A loop tryptophan is the most distinctive residue of this site on the target, 2-amino-4-hydroxy-6-hydroxymethyldihydropteridine pyrophosphokinase. A 63-residue minibinder with three helices surrounds it. All structures and binding outcomes described here are computed, not measured.

Target sequence: MSSVLIALGGNVGDVRATFKSAISHICGATQASLVARSSDYRTPPWGEEDQPPFINACIEIRTSLDPLALLATLHRIEKRFGRDRANERRWGPRTLDLDILAYDNGTISTPELTLPHPRLFERAFVLVPLAEIAPDRKIGERTPREALAQHSTEGIERLSD

Starting binder: QPKFNYEPLSPQEIKEAREFFKDKENRKKLRAWKKEQGMEKPYPQEQFFDASMTVYRQEKAKQ

In silico complex, binder last:
């Protein structure tokens, strides 16, 4: 069984309801136990006044799926929840984004998958929910707590359950 | 395909970009750039973030 950190994001439709359903589907499809689920957080868009705010969360699961099988499963779930009658272009809108942040303490560097996620320490909207559930988990040379201390969290709001 | 700038970011630069986009005229530049790149709403949060940082860097380079 491997410990996996996953980020959830979205700003289209009822994102919080989508997250609840998506987490259930993730655990079912990966035969995973849900170890931790952060609060949902709202991040206002920078200067994009005609878009809804982004909602973000992080989860920790334990699964026996290997990293590429997990990635494929998450992509299927994204399509299920991001499906719209709009254009199927690769850049088309989605209602759900799922990113693998870390898989155990391993490093993966393949064309399909880079772990730890290469941008996770640049993104306060990932670090805030991640630090709620895994503040002291060492990811590479840093923890979410240490990295978050260097970021402004202005405008990021924890949503009540 | 949008032409994002993927150069590494520091927390300081991100903070500066956030302040930069509090200005309405700078937000107009971001919207114009996204339209020019063919970005369609709604789009994933990482694309919005990457677009914002790309435009910020482009505008700073003009100064």
């Amino acid at each position: 069984m491997s410990s996996v950190l996953i980020a959830l994001g979205g700003n289209v439709g009822d994102v919080r309801a989508t997250f609840k359903s998506a987490i259930s589907h993730i655990c079912g499809a990966t035969q995973a136990s849900l170890v931790a689920r952060s609060s949902d957080y709202r991040t206002p868009p920078w200067g994009e006044e005609d878009q809804p705010p982004f909602i973000n969360a992080c989860i920790e699961i334990r699964t026996s799926l290997d990293p590429l099988a997990l990635l494929a499963t998450l992509h299927r779930i994204e399509k299920r929840f991001g499906r719209d009658r709009a254009n199927e272009r690769r850049w088309g809108p989605r209602t759900l984004d799922l990113d693998i942040l870390a898989y155990d303490n391993g490093t993966i560097s393949t064309p399909e998958l880079t772990l730890p996620h290469p941008r996770l320490f640049e993104r306060a909207f990932v670090l805030v929910p991640l630090a709620e559930i895994a503040p002291d988990r060492k990811i590479g040379e840093r923890t979410p707590r240490e990295a978050l201390a260097q970021h402004s969290t202005e405008g990021i709001e924890r949503l009540s359950d | 395909q949008p032409k994002f700038n993927y150069e590494p970011l520091s927390p300081q630069e991100i903070k500066e970009a956030r302040e930069f986009f509090k200005d309405k005229e700078n937000r107009k530049k971001l919207r114009a750039w996204k339209k020019e790149q063919g970005m369609e709403k709604p789009y994933p949060q990482e694309q919005f973030f990457d677009a914002s940082m790309t435009v910020y860097r482009q505008e700073k380079a003009k100064q």

The binder's first and third helices enclose that tryptophan, target Trp46, while charged side chains form salt bridges nearby. Each round makes two swaps in the template, the best binder so far. Swapped residues always belong to the binder, and the partners they contact belong to the target.

Round 1 tests Phe4Tyr/Glu46Ala. Loop residue Phe4 has no lasting partner, while Glu46, in the third helix, pairs with target Arg94 but lies near Asp97 and Asp99. Against the template, the variant likely wins on predicted binding. Tyr4 stays unengaged and Ala46 only grazes target Arg123. Relief of acid-to-acid repulsion may outweigh the lost salt bridge, though neither swap is tested alone. Both are carried forward.

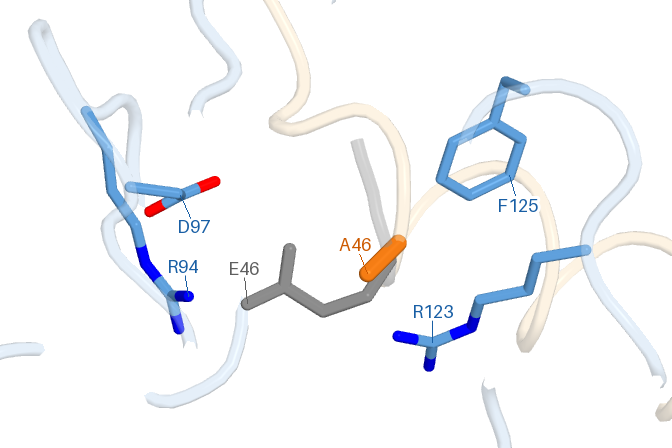
Glu46Ala near target Arg94, Asp97 and Arg123, with the old side chain gray, the new one orange and target residues blue. The close-ups each come from a single predicted structure, whose polar contacts are dashed; some don't hold up in repeat predictions, and the text doesn't count them.

Round 2, Ala17Phe/Glu40Asp, alters a first-helix alanine resting on target Trp46 and a loop glutamate brushing Pro93. The model suggests this may render the binder far less potent at binding. No reliable placement emerges, so new contacts cannot be read. A phenyl ring may be too large for the space beside the tryptophan.

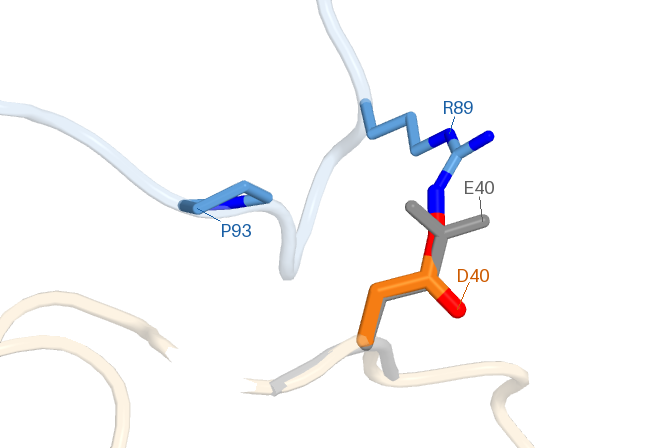
Glu40Asp beside target Arg89 and Pro93.

Round 3 makes Pro11Asp/Glu40Asp, combining the same loop swap with replacement of a first-helix proline that lies against target Gln150 and His151. Introduced into the binder, the pair gives a predicted affinity that is severely compromised. The binding geometry is uncertain. Lost proline packing could be responsible, but so could Asp40, which this round shares with the previous one.

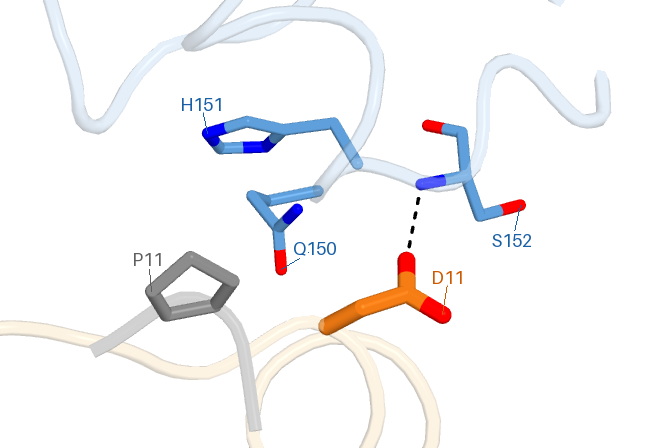
Pro11Asp with target Gln150, His151 and Ser152.

In round 4, Gln47Arg/Phe48Ile changes the third helix, where Gln47 currently lacks a stable contact and Phe48 meets target Pro45, Trp46 and Phe54. Modelled affinity stays about level, and the template is retained. Arg47 hydrogen-bonds to the target Arg90 backbone and leans on Trp91, but approaches the like-charged Arg94. Ile48 keeps Trp46 and Phe54 while losing Pro45. Gains and costs plausibly cancel.

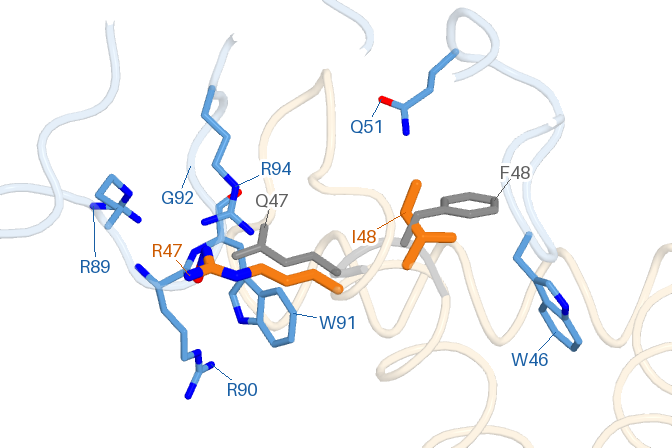
Gln47Arg/Phe48Ile among target Trp46, Arg90, Trp91 and Arg94.

Round 5, Pro11Ser/Pro42Lys, replaces the proline on target Gln150 and His151 and a loop proline touching Val12 and Gln51. The prediction is a regression from the template. The model cannot place the variant with confidence. Proline restricts backbone motion, so removing two may loosen the binding surface.

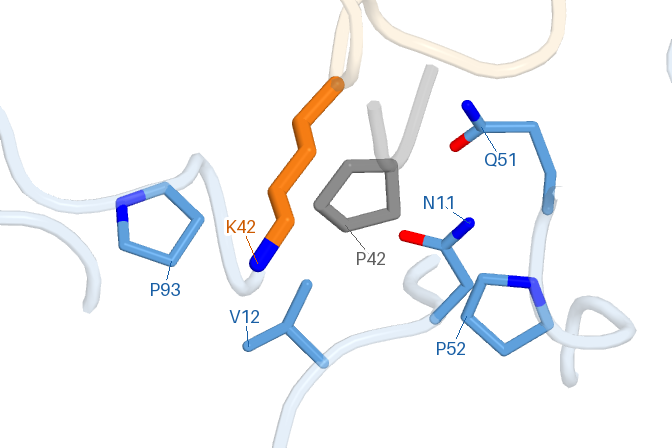
Pro42Lys near target Val12, Gln51 and Pro93.

Round 6 applies Ala46Gly/Phe48Leu to the third helix, where Ala46 grazes target Arg123 and Phe48 covers Pro45, Trp46 and Phe54. In silico, affinity improves greatly over the template. The Gly46 backbone hydrogen-bonds to Arg123, and Leu48 retains Pro45 and Trp46. Binder Gln45 also gains a hydrogen bond to target Thr43, and binder Phe49 reaches target Glu122 and Arg123. The two smaller residues may together let the helix seat more closely. Both enter the template.

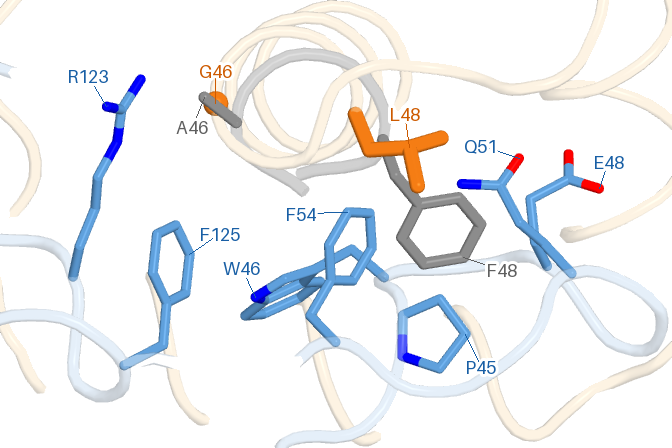
Ala46Gly/Phe48Leu with target Pro45, Trp46, Phe54 and Arg123.

Round 7 tests Pro42Leu/Ser52Tyr. Pro42 now rests on target Pro93, and third-helix Ser52 on Trp46. Against the template, the pair likely loses heavily on predicted binding. Leu42 adds target Gln51 and Pro52, while Tyr52 hydrogen-bonds to Glu49 and the Trp46 backbone. However, binder Gln45 loses its bond to Thr43 and binder Leu9 its packing on Glu122, suggesting that added bulk displaces established contacts.

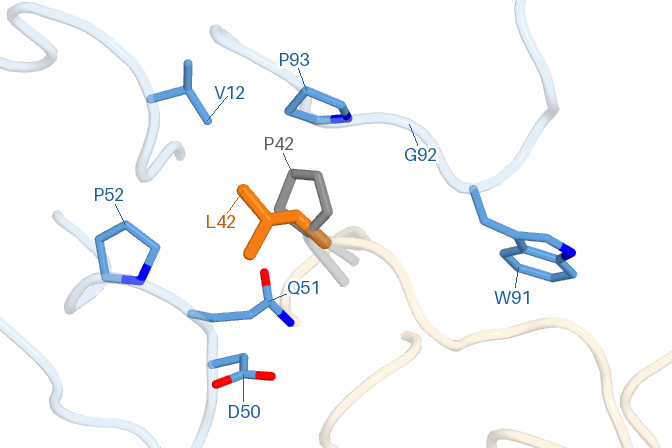
Pro42Leu beside target Gln51, Pro52 and Pro93.

Round 8, Tyr6Glu/Leu48Tyr, changes a loop tyrosine lying on target Arg119 and the leucine on Pro45 and Trp46. As modelled, it may leave the binder much less potent at binding. Glu6 finds no regular partner. Tyr48 hydrogen-bonds to the backbones of target Trp46 and Glu48, yet contacts with target Thr43, Glu122 and Glu154 are lost elsewhere. The larger ring may undo the closer seating of the helix.

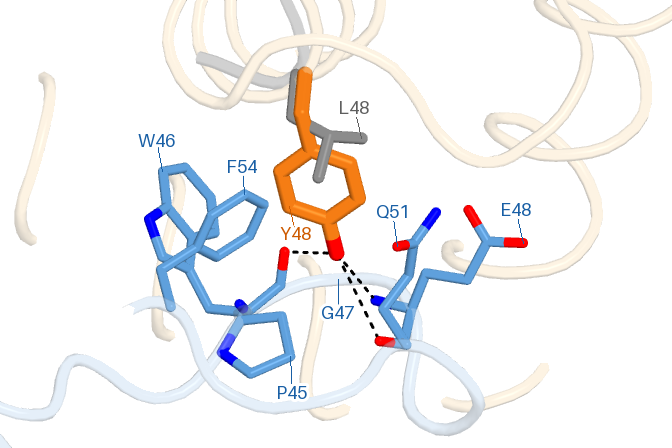
Leu48Tyr against target Pro45, Trp46 and Glu48.

In round 9, Ala17Ile/Gly46Glu replaces an alanine now just brushing target Trp46 and the glycine bonded to Arg123. Together the swaps give a computed affinity that is badly compromised. Ile17 contacts the tryptophan more fully, but Glu46 loses the backbone bond, and the bond to target Thr43 also disappears. This is consistent with little room for a side chain at binder position 46.

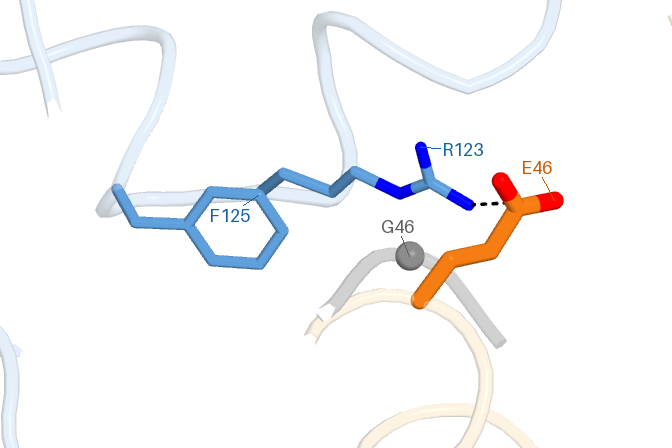
Gly46Glu near target Arg123 and Phe125.

Round 10 makes Pro11Thr/Ser52Leu, at the proline against target Gln150 and His151 and the serine against Trp46. Predicted affinity falls relative to the template. Both new residues keep those partners, and Thr11 adds a hydrogen bond to the Gln150 backbone. Binder Ile14 and Phe49, however, come away from target Trp46, perhaps crowded out by the leucine, and the Thr43 bond is lost.

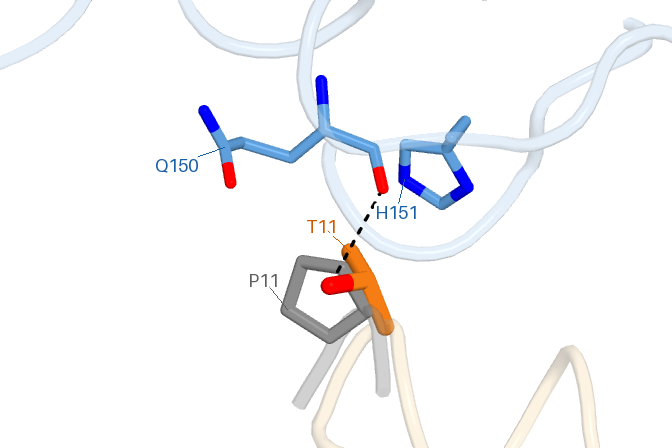
Pro11Thr with target Gln150 and His151.

Round 11 introduces Leu30His/Gln45Val. Second-helix Leu30 touches target Gly47, while third-helix Gln45 hydrogen-bonds to Thr43 and Asn56 and lies against Phe54 and Phe125. The computed result is a large regression from the template. His30 makes no lasting contact. Val45 keeps both aromatic neighbours, but its side chain cannot form hydrogen bonds, which probably accounts for part of the loss.

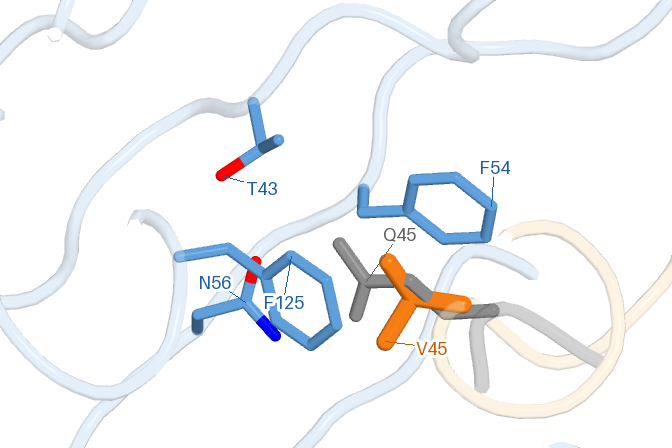
Gln45Val among target Thr43, Phe54, Asn56 and Phe125.

Round 12, Asn5Tyr/Met53Phe, alters a loop asparagine skimming target Arg119 and a third-helix methionine on Trp46. In silico, affinity declines sharply relative to the template. No dependable complex is obtained. A rigid ring may fit the tryptophan less well than flexible methionine does, although Tyr5 could also contribute.

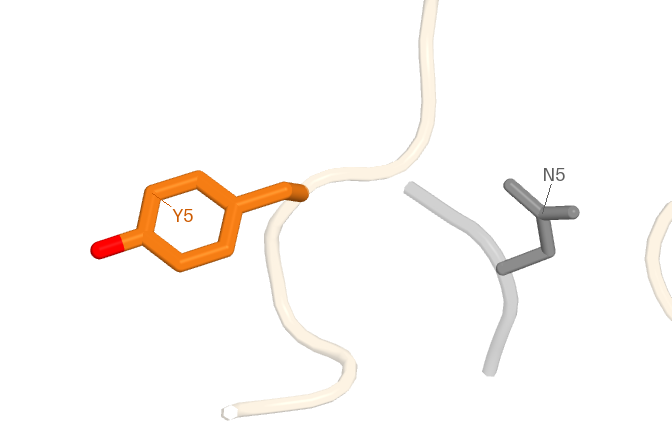
Asn5Tyr overlaid on the template's pose, with no target residue near enough to draw.

Round 13 tests Pro42Tyr/Met53Asn, at residues that meet target Pro93 and Trp46, respectively. Against the template, it likely loses by a wide margin on predicted binding. Its position is unresolved, so contacts offer no explanation. Chemically, a short polar asparagine seems a poor substitute for methionine against an indole ring.

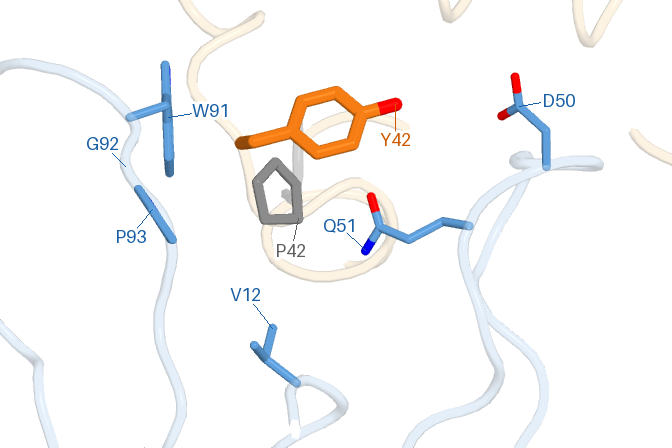
Pro42Tyr overlaid on the template's pose, near target Val12, Gln51, Trp91 and Pro93.

In round 14, Tyr6Arg/Gln47Leu replaces residues that currently rest on target Arg119 and Trp91, respectively. By prediction, it may render the binder about equally potent at binding, and the template stands. Arg6 makes a backbone hydrogen bond to Arg119 while bringing two positive charges together, and Leu47 has no consistent partner. Neither original side chain appears essential.

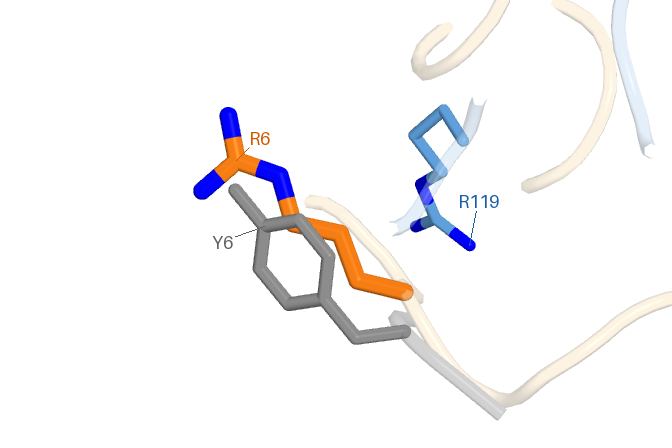
Tyr6Arg beside target Arg119.

Round 15, Tyr6Leu/Pro44Arg, changes the tyrosine on target Arg119 and the loop proline just before the third helix, which touches Trp91 and Arg94. Introduced into the binder, the pair gives a predicted affinity that is improved. Leu6 only skims Arg119, whereas Arg44 forms salt bridges with target Glu78 and Asp97. Matching this acidic patch is the likelier source of the gain. Both swaps are carried forward.

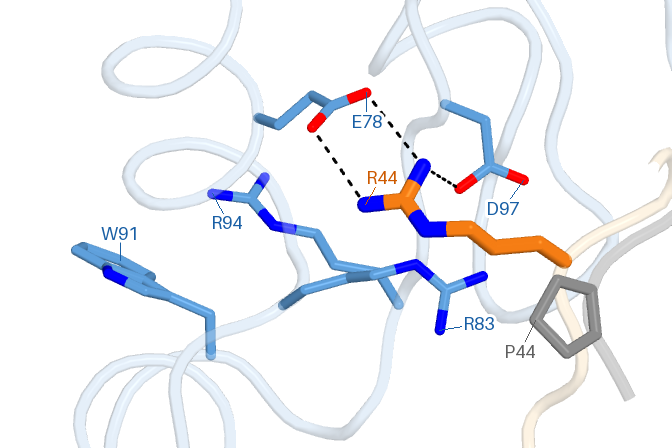
Pro44Arg with target Glu78, Trp91, Arg94 and Asp97.

Round 16 applies Leu6Glu/Lys34Met. Leu6 lightly contacts target Arg119, and second-helix Lys34 forms a salt bridge with Glu48. For this variant, modelled affinity falls relative to the template. Glu6 is unengaged, Met34 scarcely reaches Glu48, and binder Arg44 loses target Glu78. The missing charge pairs may explain the drop, even though binder Lys41 picks up Glu48.

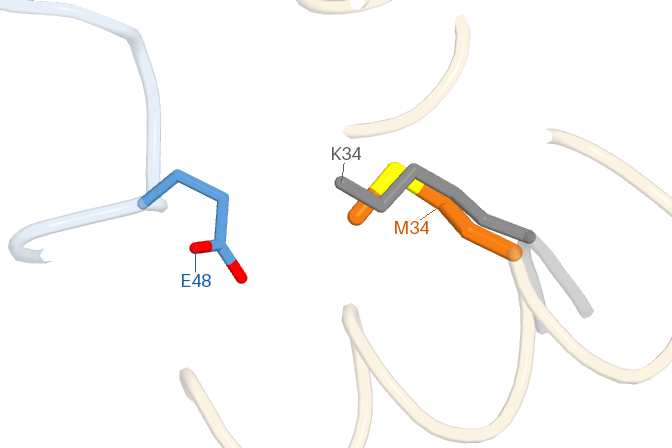
Lys34Met next to target Glu48.

Round 17 makes Gly46Leu/Met53Lys, at the glycine bonded to target Arg123 and the methionine on Trp46. The prediction is a steep regression from the template. The model settles on no clear arrangement. Bulk at binder position 46 and a charge in place of methionine's nonpolar packing are both plausible causes.

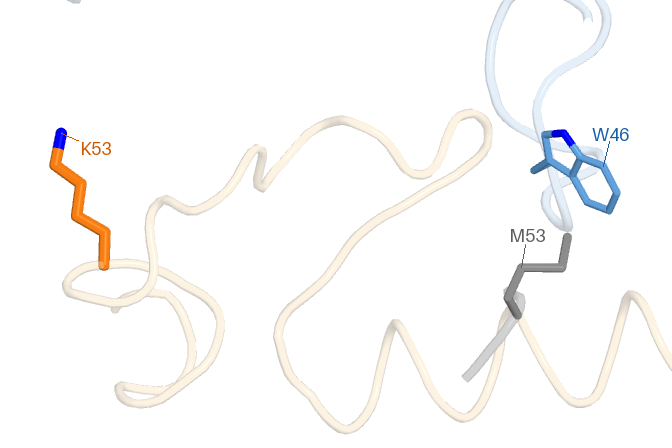
Met53Lys overlaid on the template's pose, beside target Trp46.

Round 18 tests Arg31Lys/Arg44Glu. Second-helix Arg31 grazes target Glu48, and Arg44 bridges Glu78 and Asp97. In silico, affinity declines relative to the template. Lys31 just reaches target Asp50. Glu44 pairs with Arg94 but gives up both earlier bridges and sits close to Asp97. As with the original binder Glu46, an acid here appears to pay for its salt bridge with repulsion.

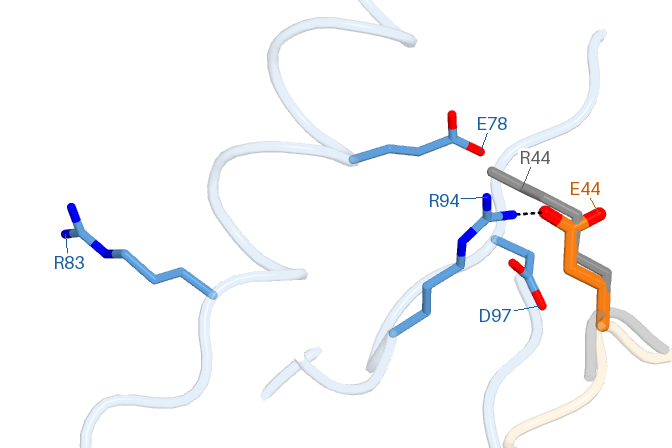
Arg44Glu among target Glu78, Arg83, Arg94 and Asp97.

The best design overall is that of round 15. It differs from the start by Phe4Tyr/Tyr6Leu/Pro44Arg/Glu46Gly/Phe48Leu, has a confidently modelled interface, and ranks far above the start in predicted binding.

Final binder: QPKYNLEPLSPQEIKEAREFFKDKENRKKLRAWKKEQGMEKPYRQGQLFDASMTVYRQEKAKQ

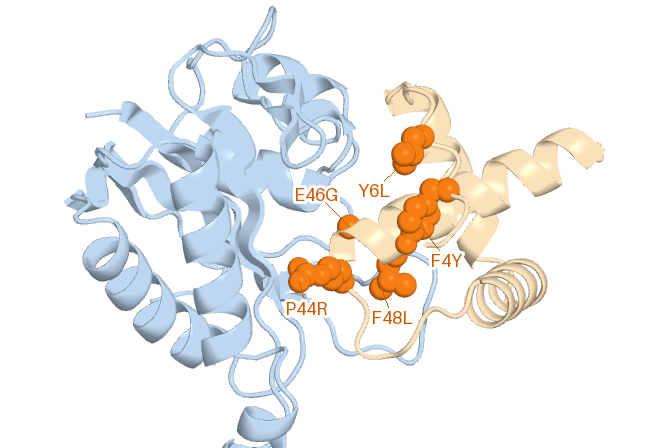
The final complex, with the target pale blue, the binder pale orange and side chains that differ from the start as orange spheres.

The predictions favor a binder that wraps target Trp46 without crowding it, using Ile14, Arg18, Phe49, a small Ser52 and a flexible, nonpolar Met53. In the binder's third helix they favor Gln45 for hydrogen bonds to target Thr43 and Asn56, glycine at 46 for a backbone bond to target Arg123, and a moderately sized leucine at 48. Complementary charges complete the interface: binder Arg44 faces target Glu78 and Asp97, binder Asp50 faces target Arg119 and Arg123, and binder Arg27, Lys34 and Lys41 line the acidic loop following the tryptophan.

Because the swaps come in pairs, individual preferences remain inferences. The predictions nonetheless argue against bulk at binder positions 17, 46 and 52, tyrosine at 48, acids at 6, 44 and 46, and replacement of Pro11, Pro42 or Met53. Extra local contacts are not expected to help when they cost established ones elsewhere.